Biochemist: The target is a DNA-binding protein from Streptococcus: MQRLEVYKNYQHLYDLRMAILLNLSTIYLYNQDRNMCKQICYTLLEDAKNKKSYDRLAICYVRIGICTDDSKLIQKGFSLLELTDETSMLAHLKKEVETYHQPKEI

The starting nanobody, numbered sequentially along its chain, is: QVQLVESGGGLVQSGDSLRLSCTASGRSISIYKMGWYRQAPGKRRELVADIDVDGRTDYADSVKGRFTISRDNTKDTVYLQMNSLKPEDTAVYYCNALNTFTMLSYWGKGTQVTVSS

In silico complex, binder last:
Amino acid sequence: MQRLEVYKNYQHLYDLRMAILLNLSTIYLYNQDRNMCKQICYTLLEDAKNKKSYDRLAICYVRIGICTDDSKLIQKGFSLLELTDETSMLAHLKKEVETYHQPKEI
Amino acid sequence: QVQLVESGGGLVQSGDSLRLSCTASGRSISIYKMGWYRQAPGKRRELVADIDVDGRTDYADSVKGRFTISRDNTKDTVYLQMNSLKPEDTAVYYCNALNTFTMLSYWGKGTQVTVSS
Repeated sequence: MQRLEVYKNYQHLYDLRMAILLNLSTIYLYNQDRNMCKQICYTLLEDAKNKKSYDRLAICYVRIGICTDDSKLIQKGFSLLELTDETSMLAHLKKEVETYHQPKEI
Repeated sequence: QVQLVESGGGLVQSGDSLRLSCTASGRSISIYKMGWYRQAPGKRRELVADIDVDGRTDYADSVKGRFTISRDNTKDTVYLQMNSLKPEDTAVYYCNALNTFTMLSYWGKGTQVTVSS
């Protein structure tokens, strides 16, 4: 019982940490701190792969793509959502690209 | 956790106007990006218009200049003013509340808009 309760507590804290990191990645993106947003999104990406969370994968791919000027990665993120009912998330991520993905050079 | 109820749909003639309302309960809409989406029979749900927490708006190309989205945070209500309606606007219209930090969203049950020629 105590060992199972300790395990449940670690899982809860870990999931809370991931939720906090997601919020931080949003804040850093909006403040145009690409380096910090990118670093946080790599951590979130590994968790999303382990949990097979397509929503989190798409968020991470799009935001890393914005932060690294990688249009292929952005499209990979969009493709994950285009066959889902996550139409508001897809619309918002497209707006993030329009707002925060400005090519460094023409 | 937030519940959305759409109203104002109905049957109208081509060229008419209609105003949709979406009222929220459970939570204030002030923290959400609010949006209107529509789904015609046999088609995927598509964005019509959204409005962020700062009041910035975005519109689908097919409705620009005809539709206006607005929000009243004191009444927890978002509106869609639809002018110069066309038969192509016929669809079920859904209200959406998106938390852009968590990426969680909530949907209304939809309201039918039918535009006859």

Structural biologist: All structures and binding outcomes here are computed predictions rather than measurements.

Biochemist: The first trial changes the nanobody by K33F, R56S and F101G. I claim it binds better than the starting design. Do you agree?

Structural biologist: I disagree; predicted binding is far worse, with no reliable pose. In the starting design, K33 in CDR1 hydrogen-bonds to target H92, R56 in CDR2 has no steady partner, and F101 in CDR3 rests against target T26 and I27. Glycine removes that ring, but the loss can't be assigned to one change.

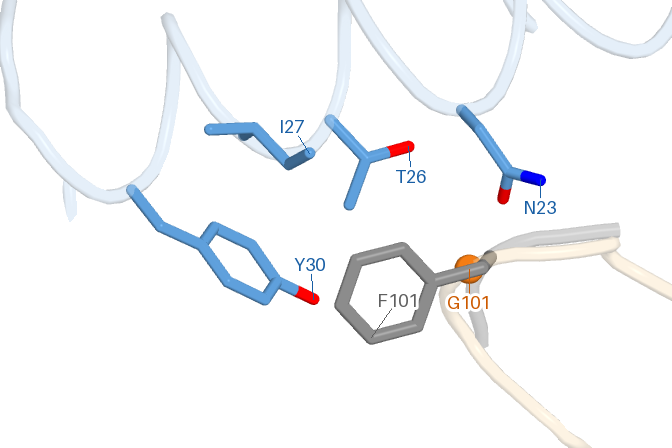
F101G near target N23, T26, I27 and Y30, with the old side chain gray, the new orange and target residues blue. These views use one predicted model apiece and draw its polar contacts as dashes; only those that persist from model to model count as bonds in the text.

Biochemist: Is L98H predicted to be the better binder?

Structural biologist: No, it is predicted far worse. L98 in CDR3 lies against target H92. Histidine may be too polar here, though the variant has no dependable pose to confirm that.

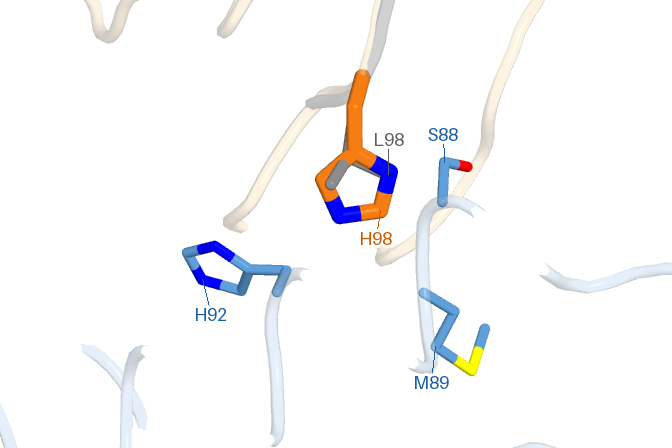
L98H laid onto the earlier pose, with target S88, M89 and H92.

Biochemist: Might N96Y with M103G be expected to bind more poorly?

Structural biologist: Yes, much poorer binding is expected, and placement becomes uncertain. Both are in CDR3: N96 hydrogen-bonds to target S88, while M103 nestles among target I59, M89, H92 and L93. Tyrosine could crowd the first site, and glycine would vacate the second.

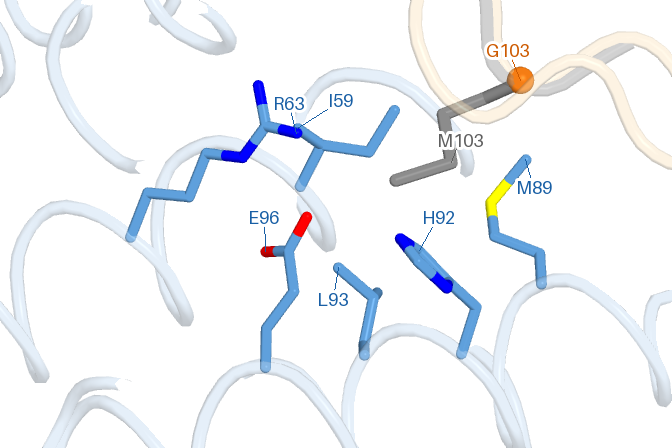
M103G laid onto the earlier pose, with target I59, M89, H92 and L93.

Biochemist: Up, down or flat: binding after K33I alone?

Structural biologist: Far down, in the prediction. Isoleucine's side chain cannot make lysine's hydrogen bond to target H92, but without a trustworthy pose I can't say that is the cause.

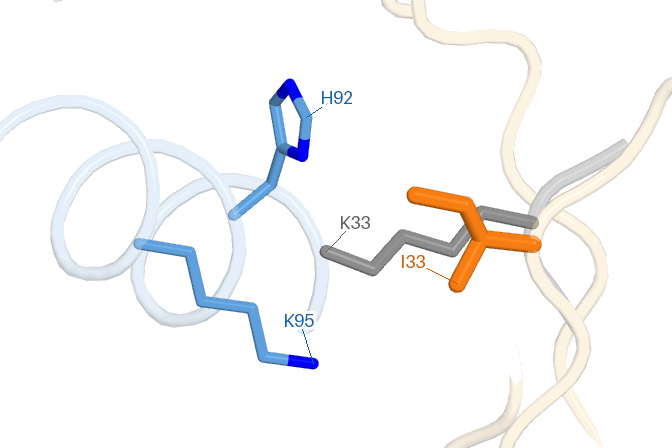
K33I beside target H92 and K95.

Biochemist: Say whether D58T with S105D raises predicted binding.

Structural biologist: It doesn't; it lowers it greatly, leaving no clear docking. Threonine removes the charge of D58 in CDR2, which lies near the similarly negative target E98. But S105 in CDR3 hydrogen-bonds to target S88, and aspartate may suit that spot badly.

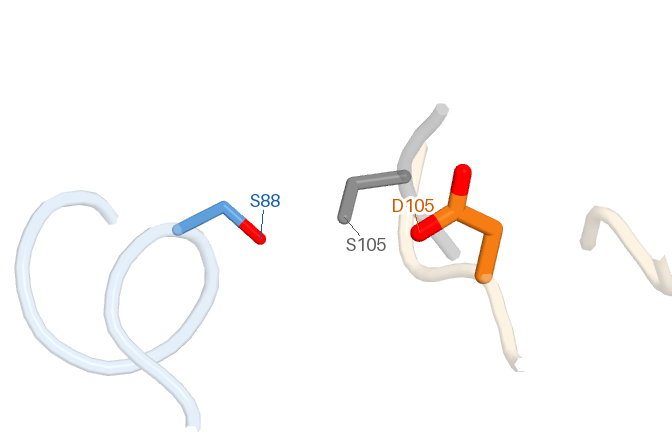
S105D beside target S88.

Biochemist: Could D52S, T102N and M103F together boost affinity?

Structural biologist: No, they are predicted to reduce it sharply, with no settled pose. D52 in CDR2 has no lasting contact, and T102 in CDR3 only grazes target L22 and N23. I suspect a rigid ring fits poorly where flexible M103 sits, but that change isn't isolated.

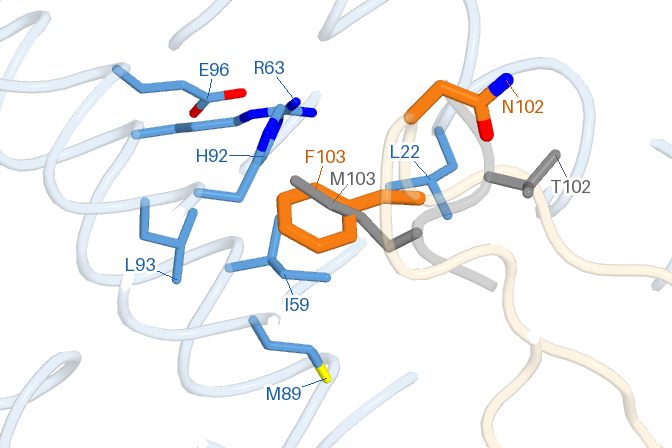
M103F and T102N, with target L22, I59, M89, H92 and L93.

Biochemist: My claim is that D58H with S105R beats the current lead. Agree or disagree?

Structural biologist: Disagree; modelled binding is far weaker, and the pose is unresolved. Again the charge near target E98 goes, and again so does the serine bonded to target S88. Both charges at position 105 have fared badly, so small size may matter, although D58 changes each time too.

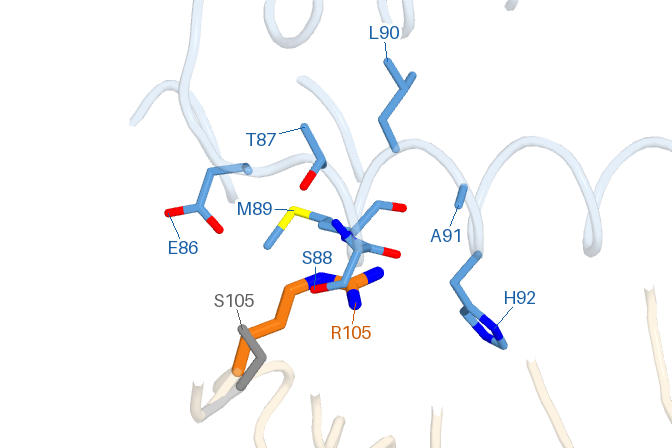
S105R laid onto the earlier pose, with target E86, T87, S88 and M89.

Biochemist: Is N96R the better binder in the prediction?

Structural biologist: No, it is far worse and can't be placed with confidence. The short asparagine hydrogen-bonds to target S88. Arginine can donate hydrogen bonds too, but is probably too long for that geometry.

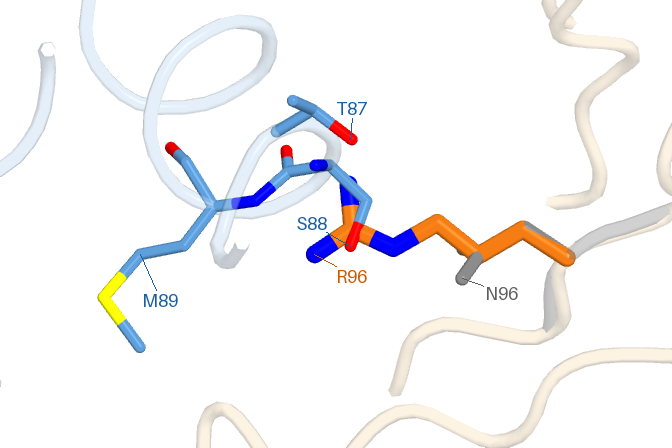
N96R laid onto the earlier pose, with target T87, S88 and M89.

Biochemist: Should we expect poorer binding from D58N, L98I and T102P?

Structural biologist: Yes, far poorer binding is predicted, with no credible pose. Asparagine neutralizes the charge near target E98, isoleucine reshapes the side chain against target H92, and proline constrains the loop near target L22 and N23. Their effects can't be separated here.

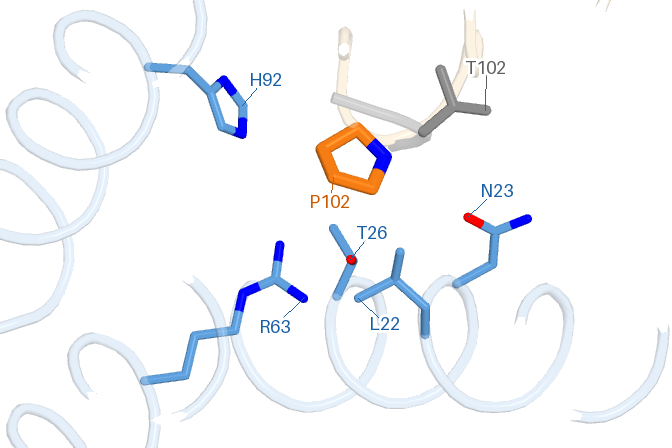
T102P with target L22, N23 and T26.

Biochemist: Where does binding go with N96S, L98I and F101L: up, down or nowhere?

Structural biologist: Steeply down, as modelled, with no firm placement. This disturbs the bond to target S88 and the packing against target H92, T26 and I27 all at once. L98I appears in another losing combination, which is suggestive but not proof.

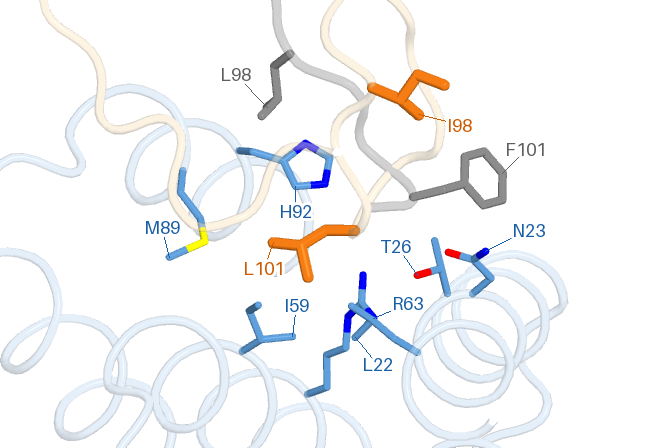
F101L and L98I, with target N23, T26, M89 and H92.

Biochemist: Tell me whether L98Q, T100I and F101Y raise binding.

Structural biologist: They don't; predicted binding falls a long way, and the pose is uncertain. L98 and its CDR3 neighbor T100 both touch target H92. Glutamine and tyrosine add polar groups at packing positions, which may outweigh anything isoleucine offers.

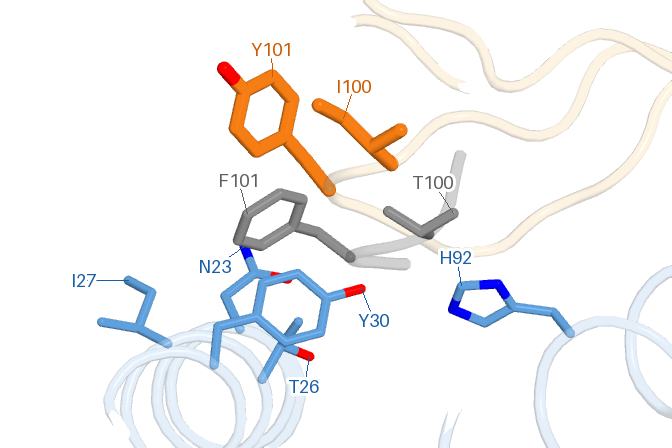
F101Y and T100I laid onto the earlier pose, with target T26, I27, Y30 and H92.

Biochemist: Could F101Y by itself strengthen binding?

Structural biologist: No, it is predicted to weaken it greatly, giving no reliable complex. The only addition is a hydroxyl, so the surface at target T26 and I27 may not accommodate a polar tip on the ring.

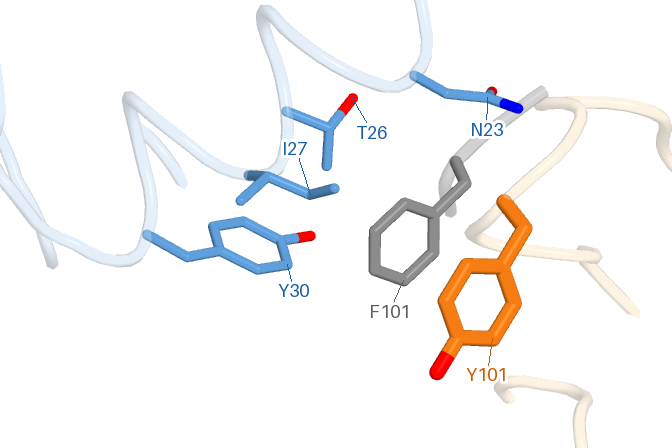
F101Y laid onto the earlier pose, with target N23, T26, I27 and Y30.

Biochemist: Suppose I claim F101L alone improves on the current lead.

Structural biologist: I'd disagree; it is computed to bind far worse, without a convincing pose. Leucine is hydrophobic, but smaller and not flat. Target T26 and I27 seem to need a broader face.

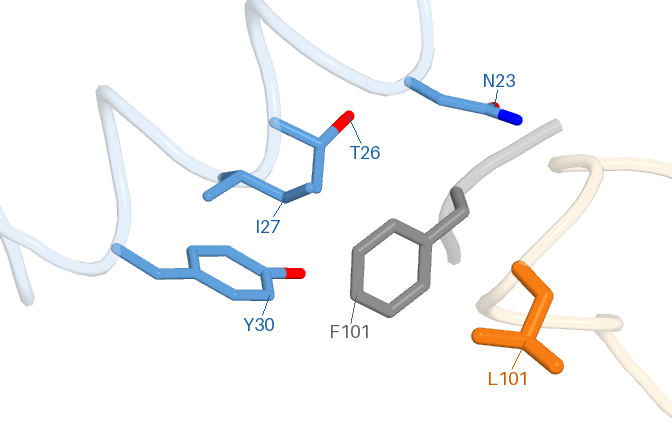
F101L laid onto the earlier pose, with target N23, T26, I27 and Y30.

Biochemist: Is F101P predicted to do better?

Structural biologist: No, far worse, and its position is undetermined. Proline gives up the aromatic surface against target T26 and I27 and restricts the backbone; either could matter. The starting design remains the current lead.

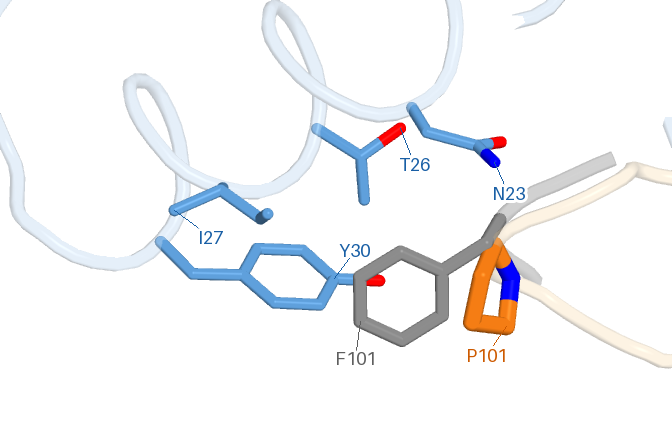
F101P laid onto the earlier pose, with target N23, T26, I27 and Y30.

Biochemist: Might T102P with L104N bind more poorly?

Structural biologist: No, it is predicted to bind better, and becomes the current lead. Where T102 merely brushed target L22 and N23, proline packs against them, perhaps also steadying CDR3. Nearby, L104 had no steady partner, while N104 hydrogen-bonds to target R56. Binder S105 and framework W107 gain hydrogen bonds to target E86. D58 is no longer near target E98, and K33 loses its bond to target H92, so that bond is dispensable here. Neither change earns sole credit, and T102P also appeared in a losing combination.

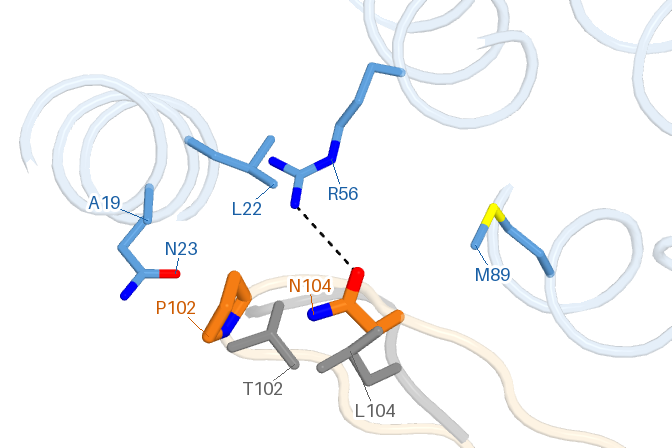
T102P and L104N, with target A19, L22, N23, R56 and M89.

Biochemist: Now L98F on that design: up, down or flat?

Structural biologist: Predicted binding is up, and the change is kept. Leucine touched target H92, while phenylalanine also reaches target S88 and M89. That apparently outweighs T100 easing off target H92 and P102 off target N23. Given histidine's earlier result, the site seems to favor a nonpolar ring over a polar one.

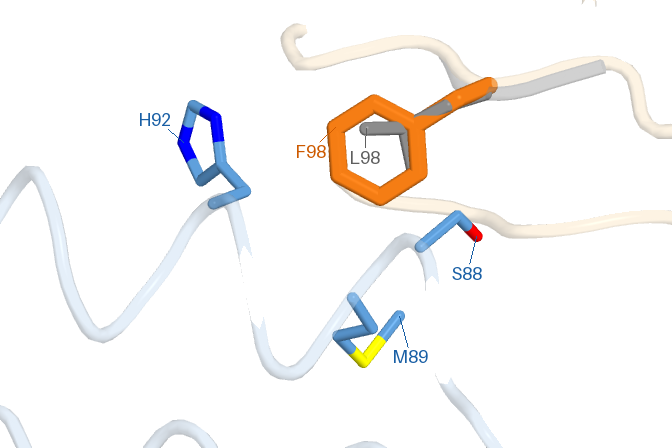
L98F with target S88, M89 and H92.

Biochemist: Say whether M103I raises binding.

Structural biologist: It doesn't; it lowers predicted binding, so methionine stays. Isoleucine keeps target I59 and M89 and picks up L22, but loses H92 and L93. Binder T100 gains target Y30, while S105 loses its bond to target E86. The shorter, branched side chain probably can't span the patch as methionine does.

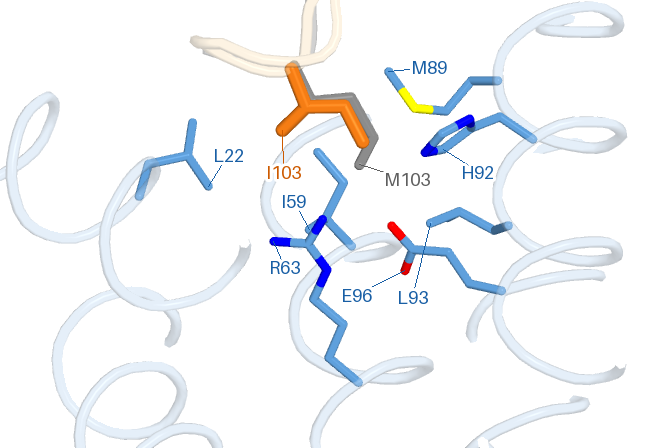
M103I with target L22, I59, M89, H92 and L93.

Biochemist: Could F101W boost affinity?

Structural biologist: Yes, it is predicted to, and it joins the current lead. Phenylalanine here lies against target N23, T26 and I27; tryptophan keeps those and extends to Y30. A broad aromatic face without tyrosine's hydroxyl seems to suit this helix, although the other replacements were made in the starting design.

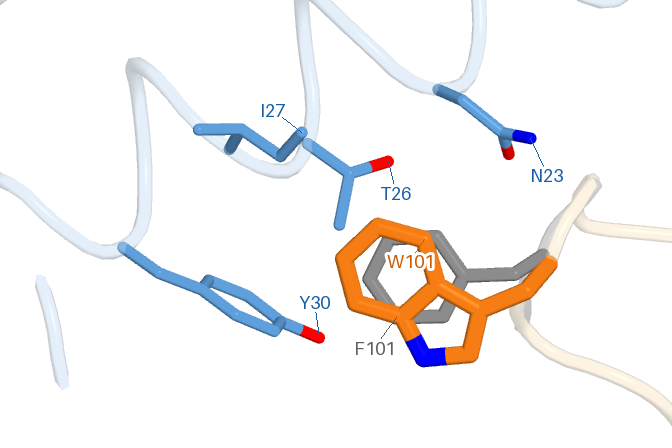
F101W with target N23, T26, I27 and Y30.

Biochemist: I claim D52S, R56K and T100L together beat the current lead. Agree?

Structural biologist: Agreed, predicted binding improves, and all three are kept. Binder positions 52 and 56 have no steady target contact before or after. T100 only skimmed target N23, T26, Y30 and H92, whereas the larger, nonpolar leucine settles against T26, Y30 and H92. Binder W107 adds packing against target E86, while F98 lets go of target S88 and W101 of target Y30. T100L is the likeliest contributor, but it isn't isolated.

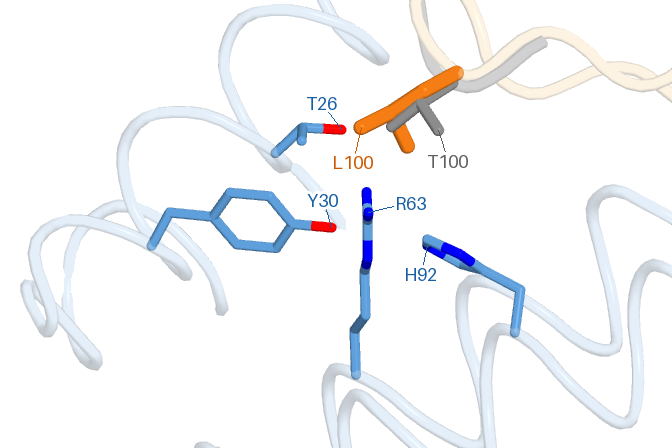
T100L with target T26, Y30, R63 and H92.

Biochemist: Which design is best overall?

Structural biologist: That last one, carrying D52S, R56K, L98F, T100L, F101W, T102P and L104N. It has a confidently modelled interface and is predicted to bind far better than the start: QVQLVESGGGLVQSGDSLRLSCTASGRSISIYKMGWYRQAPGKRRELVADISVDGKTDYADSVKGRFTISRDNTKDTVYLQMNSLKPEDTAVYYCNAFNLWPMNSYWGKGTQVTVSS

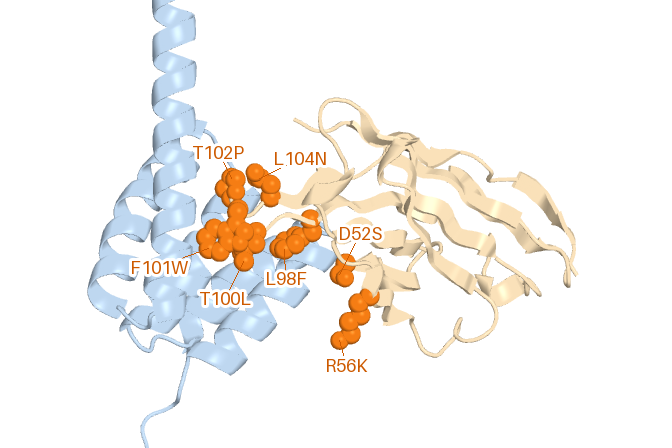
The final complex, target pale blue and nanobody pale orange, with side chains that differ from the start as orange spheres.

Biochemist: So what does this target want from a binder?

Structural biologist: The predictions favor a largely hydrophobic CDR3 laid across the target's helices. That means a nonpolar ring at 98 against target M89 and H92, probably leucine at 100 against target T26, Y30 and H92, and a large aromatic at 101 against target N23, T26 and I27. Proline at 102 fits against target A19 and L22, and long, flexible methionine at 103 spans target I59, M89, H92 and L93.

Beside that patch, they favor keeping compact polar residues: N96 hydrogen-bonds to target S88, and S105 to target E86 and S88. The framework helps, with Y37 against target T87 and S88, and W107 both packing and hydrogen-bonding with target E86. N104's bond to target R56 isn't among the final contacts, so I wouldn't rely on it.

The predictions disfavor histidine at 98, smaller side chains or tyrosine at 101, isoleucine at 103 or 33, and arginine at 96. Charges at 105 also look risky, though that evidence comes only from combined changes.